The target was a DUF1269 domain-containing family protein from Gordonia.

Target sequence: MSHMNSPSVGPVDYLVIEFPDGAVSAGGFAALLERVDAGVVFIVDIEFFRRDDAGVTTVPAHDFGVVDGLDFGDFDGAASDLLDADDLASVADALTPGSVGAVIVYEDLTMAPVVAAFNAAGARLVASGPVSTDDLDAALGDA

Starting minibinder sequence: PPTGIKGQAQRVIRDLRKYLKILSSAEGEDAEYVRSAIREFISELEKGNYAVARKARLLVKVLQSNPTIESKVKGAREYIDYLEQ

This is the structural model for those sequences.
């Protein structure tokens, strides 16, 4: 039985961004979109949350309006609802009450050719994931 | 040219339209199924449903990686069947 040809993709990773005063800022998103336009990331999901004392509530991006020339309504269509209950609990734990959070799920397109080259030789990407800088520093032997 | 999230989607749409045209002369039930799926992805992306954009981009990569009309239809049909499981 031959295997179905599957497309090669780069690793998918995520960011959780906190806006502690409850007001989004545009600069980070403008920088993100520049990386999209440069072809180095592909945005899979962008979701916004308001953190209250009980947890997080999803907020449509258009509620933030236009901030420094960036219309946050442009992100409404990018919400893919990819976060499960454990993910949402982790987002809630990362945010302080009163803040706004953003979760950005993206594919690293710069690694896609690397994965493709391994696939062409019969290898497979079987796992990927973020490594915290603290974990990395410990593993690299800061003695 | 469009930028941002809309621009990302428009580039996927452009590539989907390219392959829709390439497959326009392909015959058979599988070819029509693949063309129908491509049109549906284009329609969703044009409506601003970008949640499908990654799946649509992966379909484009399947079409790119298969060099002949026959292999494009076969590979794309298999991928679309996988998505529906």
């Amino acid at each position: 039985m031959s295997h179905m040809n599957s497309p090669s993709v780069g690793p998918v990773d995520y960011l959780v961004i906190e806006f502690p005063d409850g007001a989004v800022s545009a600069g980070g998103f403008a920088a993100l979109l520049e990386r999209v336009d440069a072809g180095v990331v592909f945005i899979v999901d962008i979701e916004f949350f308001r953190r209250d004392d009980a947890g997080v509530t999803t907020v449509p991006a258009h509620d933030f309006g236009v901030v420094d020339g960036l219309d946050f309504g442009d992100f409404d269509g990018a919400a893919s609802d990819l976060l499960d209950a454990d993910d949402l609990a982790s987002v809630a734990d990362a945010l302080t009450p009163g803040s706004v959070g953003a979760v950005i799920v993206y594919e690293d397109l710069t690694m896609a050719p690397v994965v493709a080259a391994f696939n062409a030789a019969g290898a497979r990407l079987v796992a990927s994931g973020p490594v915290s800088t603290d974990d990395l520093d410990a593993a690299l032997g800061d003695a | 040219p469009p930028t941002g999230i809309k621009g990302q989607a428009q580039r996927v749409i452009r590539d989907l339209r390219k392959y829709l045209k390439i497959l326009s002369s392909a015959e058979g039930e599988d070819a029509e199924y693949v063309r129908s799926a491509i049109r549906e992805f284009i329609s969703e992306l044009e409506k601003g449903n970008y949640a499908v954009a990654r799946k649509a981009r992966l379909l484009v990569k399947v079409l790119q990686s298969n060099p002949t009309i026959e292999s494009k239809v076969k590979g794309a049909r298999e991928y679309i069947d996988y998505l529906e499981q």

None of these binders was made or assayed; all structures and binding effects are predictions.

## Design 1: position 58

Carrying L to A at position 58, the binder was predicted to bind more weakly than the starting design, which remained the current lead. In helix 3, L58 had only grazed target V9, and alanine just brushed target P7. The salt bridge between binder R54 and target E107 also disappeared, so the leucine may have helped to position its helix despite making little contact itself.

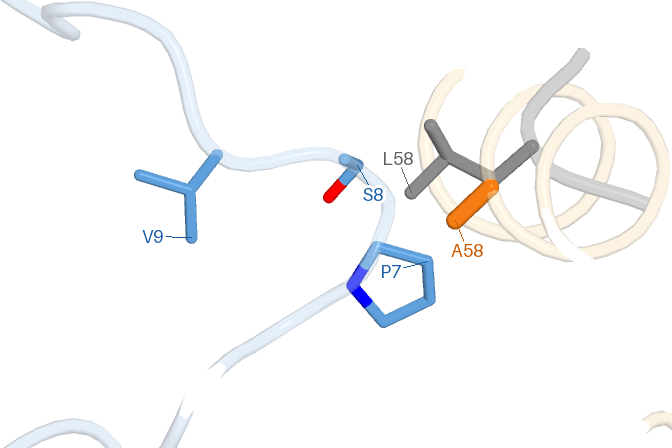
L to A at position 58, with the old side chain in gray, the new one in orange, and target P7, S8 and V9 in blue. Throughout, dashed lines are the polar contacts of just the one model drawn; some don't hold up in repeat predictions, and the text doesn't count them.

## Design 2: position 65

As for S to E at position 65, the binder ended up with better predicted binding and became the current lead. The serine, in helix 3, had made no consistent contact with the target. Glutamate lay against target S8 and hydrogen-bonded to both its backbone and its side chain. The extra length probably brought hydrogen-bond acceptors within reach of this loop.

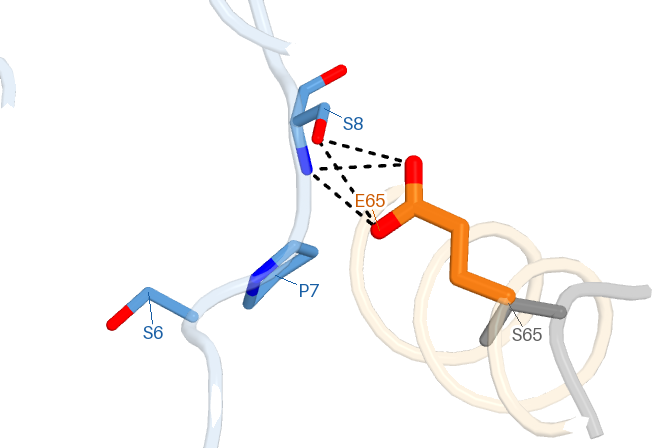
S to E at position 65, beside target S6, P7 and S8.

## Design 3: position 58

Predicted binding by the variant with L to F at position 58 trailed that of the current lead by a wide margin, and leucine stayed. Both side chains rested on target P7 and V9, but with phenylalanine, binder R54 lost its salt bridge to target E107. The rigid ring may have shifted helix 3 without finding a new partner.

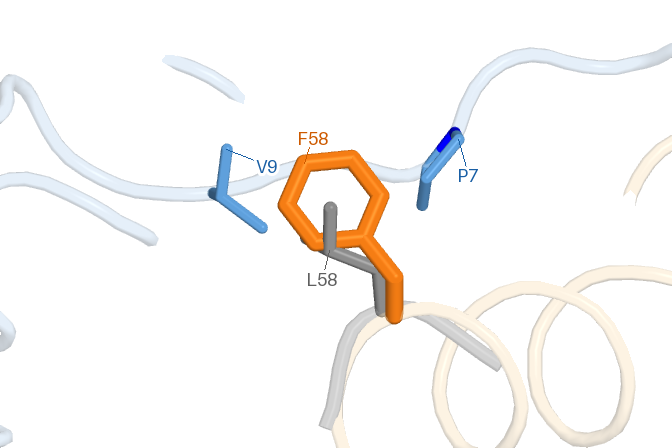
L to F at position 58, with target P7 and V9.

## Design 4: position 53

Carrying A to S at position 53, the binder was expected to bind much like the current lead, and the mutation was not kept. This helix 3 position sat against target F42 with either residue, while binder K61 gained a contact with target V9. Serine was apparently small enough to fit, though its hydroxyl brought no evident benefit.

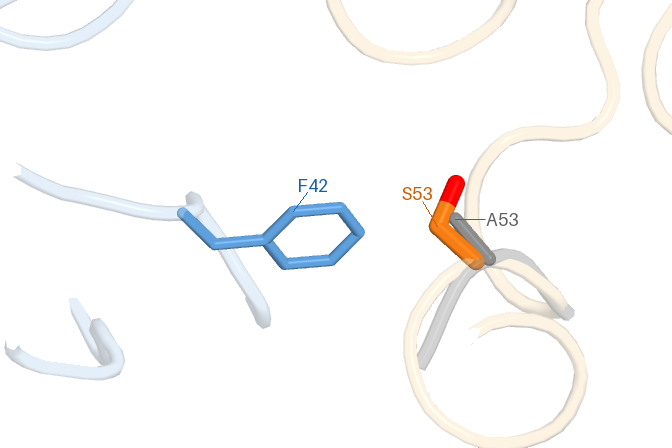
A to S at position 53, next to target F42.

## Design 5: positions 5, 8 and 65

As for I to V at position 5, Q to L at position 8 and E to V at position 65, predicted binding ended up far worse, and the set was dropped. The variant could not be placed reliably on the target.

In the current lead's helix 1, I5 had nestled against target L33, I43 and F75, while Q8 touched target V36, F42 and I43 and hydrogen-bonded to the I43 backbone. Valine shortened the first side chain, and the other two mutations removed the polar groups that bonded to target I43 and S8. Any of these losses could have contributed.

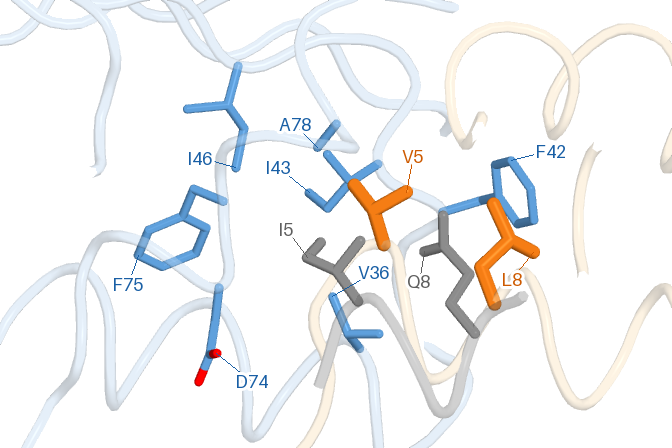
Q to L at position 8 and I to V at position 5, overlaid on the earlier pose near target V36, F42, I43 and F75.

## Design 6: positions 8, 57 and 62

Modelled binding by the variant with Q to I at position 8, R to I at position 57 and V to Q at position 62 fell far behind that of the current lead. No dependable bound structure emerged, and none of the mutations was retained. Isoleucine could reproduce neither the hydrogen bond from Q8 to target I43 nor the salt bridge from R57, in helix 3, to target E107. Glutamine also put a polar group where V62 had met target P7. The individual costs could not be separated.

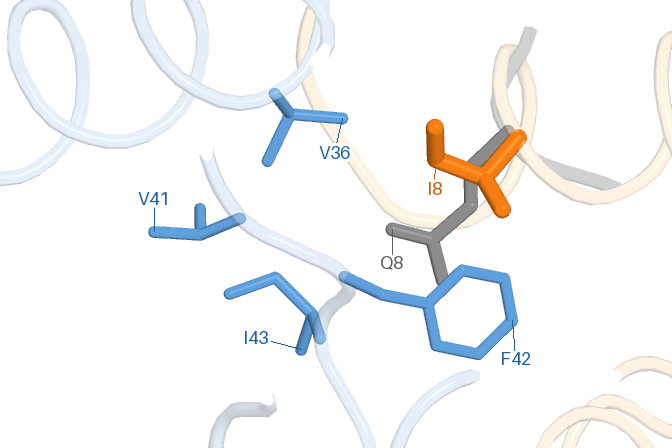
Q to I at position 8, superimposed on the earlier pose with target V36, V41, F42 and I43.

## Design 7: position 61

Carrying K to T at position 61, the design was predicted to be a weaker binder than the current lead, so lysine stayed. From helix 3, K61 had leaned on target P7 and hydrogen-bonded to the backbone of target S8. Threonine preserved only the proline contact, probably because it was too short to reach that backbone.

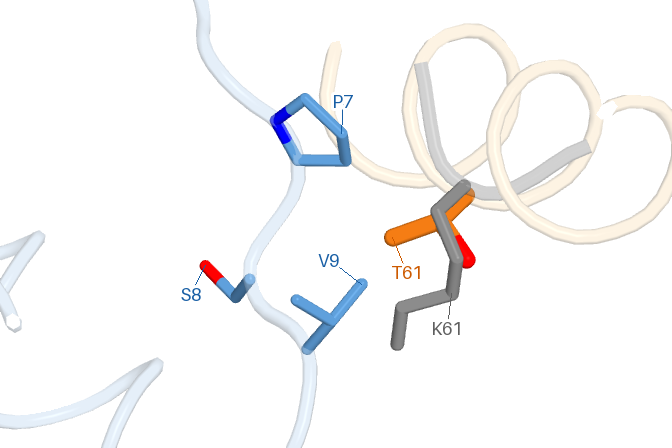
K to T at position 61, alongside target P7, S8 and V9.

## Design 8: positions 3, 8 and 54

As for T to H at position 3, Q to W at position 8 and R to D at position 54, computed binding came out far worse, with no trustworthy placement, and the current lead stood. T3, in the binder's opening loop, had touched target D37. R54, in helix 3, had lain against target V44 and paired with target E107. Aspartate might have repelled that glutamate, and tryptophan might have crowded the space Q8 occupied, but neither mutation was examined alone.

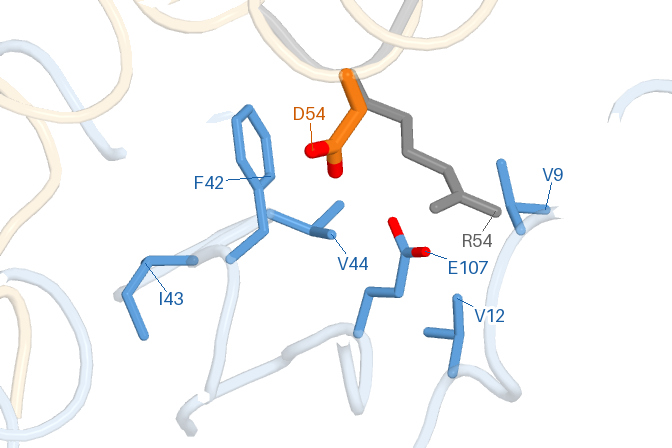
R to D at position 54, laid onto the earlier pose near target V12, F42, V44 and E107.

## Design 9: positions 5, 58 and 62

Predicted binding by the variant with I to T at position 5, L to F at position 58 and V to L at position 62 lagged far behind that of the current lead, and it was set aside. Its position on the target was uncertain. Threonine brought polarity to a hydrophobic contact with target L33, I43 and F75, and the other mutations enlarged residues facing target P7. Since F58 had already been very costly alone, this result said little about the other two.

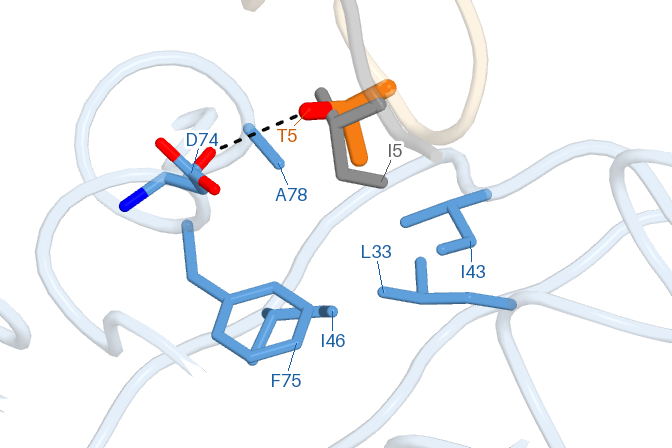
I to T at position 5, with target L33, I43 and F75.

## Design 10: position 58

Carrying L to Y at position 58, the binder was expected to be weaker than the current lead, and leucine was again retained. Tyrosine kept the contacts with target P7 and V9, but the salt bridge from binder R54 to target E107 was lost, as it had been with alanine and phenylalanine. That smaller and larger residues shared this effect suggested that leucine's particular shape helped to seat helix 3.

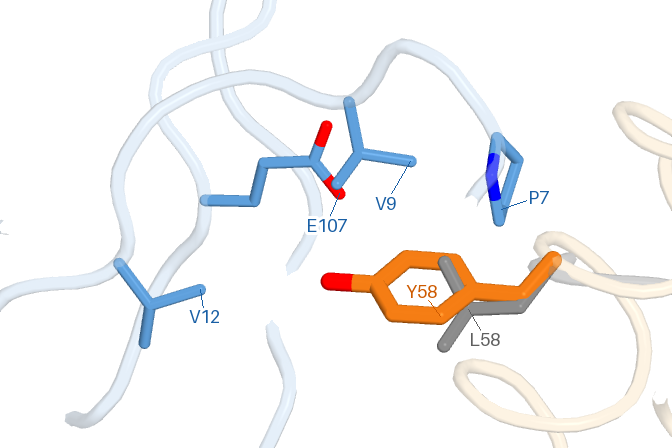
L to Y at position 58, among target P7, V9, V12 and E107.

## Design 11: position 78

As for E to N at position 78, the binder ended up binding about as well as before in the prediction, and the mutation was not adopted. E78, in helix 4, had touched target M4, whereas asparagine had no regular partner. That contact near the target's N-terminus therefore seemed to contribute little.

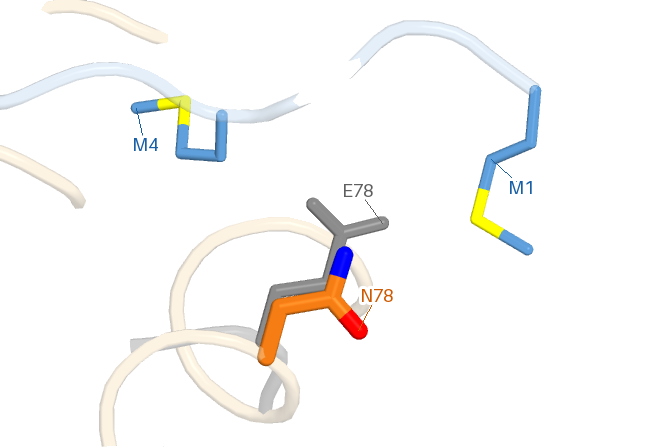
E to N at position 78, with target M1 and M4.

## Design 12: position 57

Computed binding by the variant with R to H at position 57 fell short of that of the current lead, so arginine stayed. Histidine still met target F42, but a hydrogen bond replaced the salt bridge to target E107.

Elsewhere, binder R54 gained a contact with target F42, and binder K61 formed a salt bridge to E107. However, binder Y50 lost its backbone hydrogen bond to target G77, and binder A51 and A53 parted from target S80 and F42, respectively. The shorter, mostly neutral histidine may have caused helix 3 to settle differently, at the expense of its first turn.

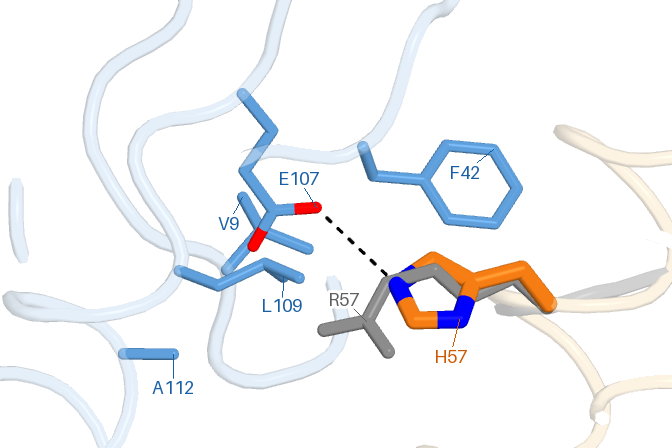
R to H at position 57, near target F42, E107, L109 and A112.

## Design 13: position 5

Carrying I to L at position 5, the design was predicted to be a stronger binder and took over as the current lead. Leucine contacted the same target residues as isoleucine, L33, I43 and F75, while binder R57 added close packing to its salt bridge with target E107. Leucine branches farther from the backbone and generally suits helices better, which may have helped, but the contacts alone did not establish the cause.

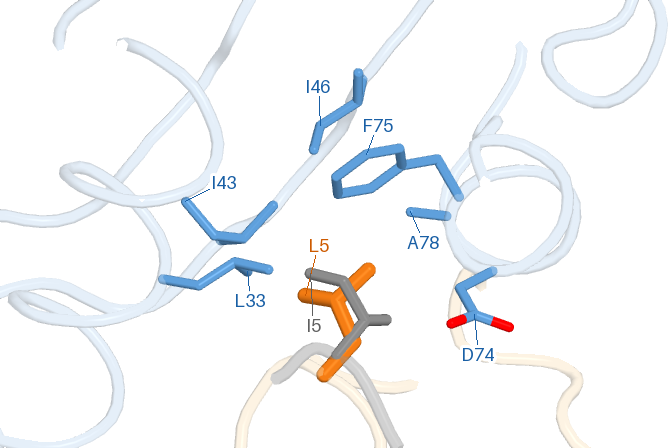
I to L at position 5, surrounded by target L33, I43, F75 and A78.

## Design 14: position 65

As for E to Q at position 65, modelled binding ended up worse, and glutamate was kept. Glutamine still touched target P7 but lost the packing and hydrogen bonds to target S8. Binder K61 also lost its bond to the S8 backbone, and binder R57 its packing against target E107. Because the two side chains are similar in size, the loop appeared to favor the carboxylate as well as the reach.

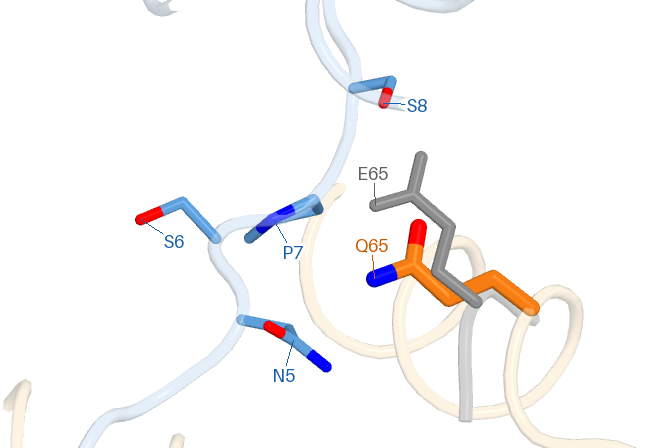
E to Q at position 65, beside target N5, S6, P7 and S8.

## Design 15: positions 5, 53 and 82

Predicted binding by the variant with L to K at position 5, A to Q at position 53 and Y to R at position 82 was far below that of the current lead. It yielded no convincing complex and was discarded. Lysine put a charge where L5 had met a hydrophobic patch, and glutamine added bulk where A53 had fitted against target F42. Y82, in helix 4, had touched target M4 in the starting design. The first two were plausible liabilities, though no mutation was isolated.

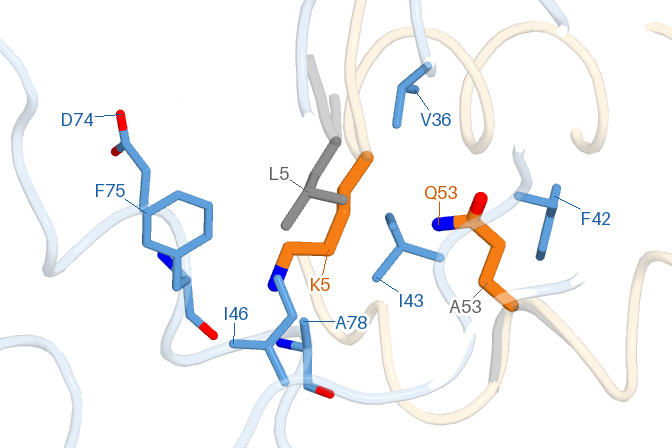
L to K at position 5 and A to Q at position 53, overlaid on the earlier pose with target F42, I43, F75 and A78.

## Design 16: positions 14, 54 and 80

Carrying R to D at position 14, R to Y at position 54 and I to L at position 80, the binder was predicted to be stronger and became the current lead with all three mutations. Tyrosine kept the contact with target V44, extended across target V12, F42 and E107, and exchanged the E107 salt bridge for a hydrogen bond. Binder R57 lost its packing against E107.

An aromatic ring tipped with a hydroxyl seemed well suited to a hydrophobic strand surface bordered by an acid. Position 14 in helix 1 and position 80 in helix 4 had no persistent target contact before or after, but could have affected the binder's fold, so the gain belonged to the combination.

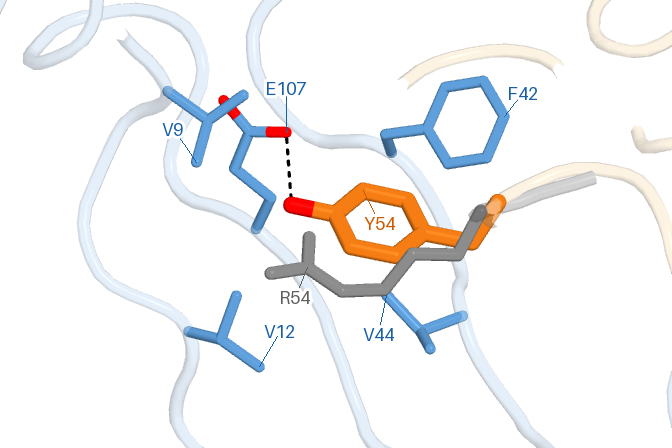
R to Y at position 54, facing target V12, F42, V44 and E107.

## Design 17: positions 5, 50 and 54

As for L to I at position 5, Y to G at position 50 and Y to R at position 54, the binder ended up with worse predicted binding, and the current lead was unchanged. Isoleucine added target G77 and A78 to the contacts at position 5, while arginine returned to touching only target V44 and E107.

At the start of helix 3, Y50 had rested on target G77 and shared a backbone hydrogen bond with it. Glycine bonded to target S80 instead, and binder A51 lost both its bond to G77 and its contact with S80. Glycine's flexibility may have loosened this turn, but the other two mutations undid changes from improved designs and could also explain the decline.

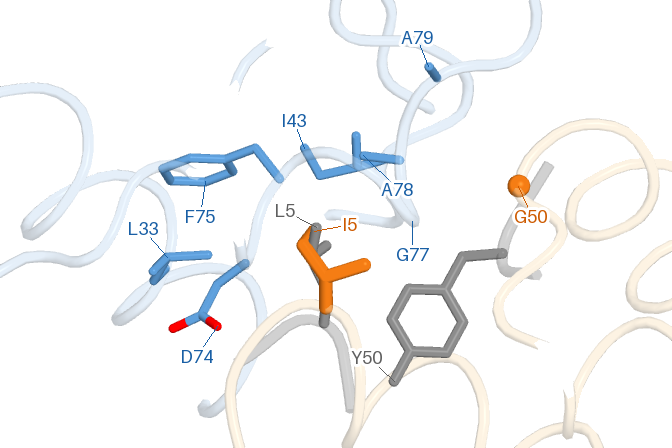
L to I at position 5 and Y to G at position 50, with target L33, I43, F75, G77 and A78.

## The resulting binder and the target's preferences

Design 16 was the best overall, with far better predicted binding than the start. It carried I to L at position 5, R to D at position 14, R to Y at position 54, S to E at position 65 and I to L at position 80.

Final sequence: PPTGLKGQAQRVIDDLRKYLKILSSAEGEDAEYVRSAIREFISELEKGNYAVAYKARLLVKVLQENPTIESKVKGAREYLDYLEQ

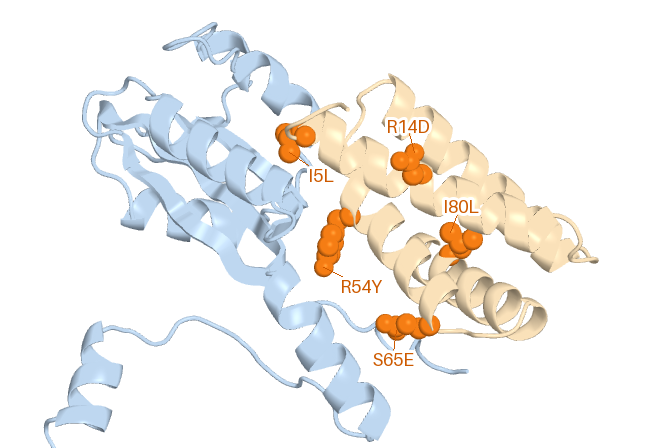
The whole final complex, with the target in pale blue, the binder in pale orange and side chains that differ from the start as orange spheres.

The predictions favored a binder that covered the hydrophobic surface around target F42, I43 and V44 and made specific polar contacts at its edges. In helix 1, this meant leucine at position 5 against target L33, I43 and F75. Binder Q8 supplied a hydrogen bond to the I43 backbone and looked worth preserving, although it was only ever replaced alongside other residues.

In helix 3, the favored arrangement kept the backbones of Y50 and A51 bonded to target G77, with a small residue, alanine or serine, at position 53. Y54 and R57 each engaged both target F42 and E107, though the support for tyrosine came from combined mutations. The target's N-terminal loop, from P7 to V9, was best served by leucine at binder position 58, the long lysine at 61 and glutamate at 65, with V62 also touching P7. Position 78 in helix 4 appeared more tolerant.

The predictions argued against alanine or aromatic rings at position 58, shorter replacements at 57 and 61, and loss of the carboxylate at 65. On the less direct evidence of combined mutations, they also disfavored polar or charged residues at position 5, hydrophobic replacements at 8, glycine at 50, bulk at 53 and an acid at 54 facing target E107.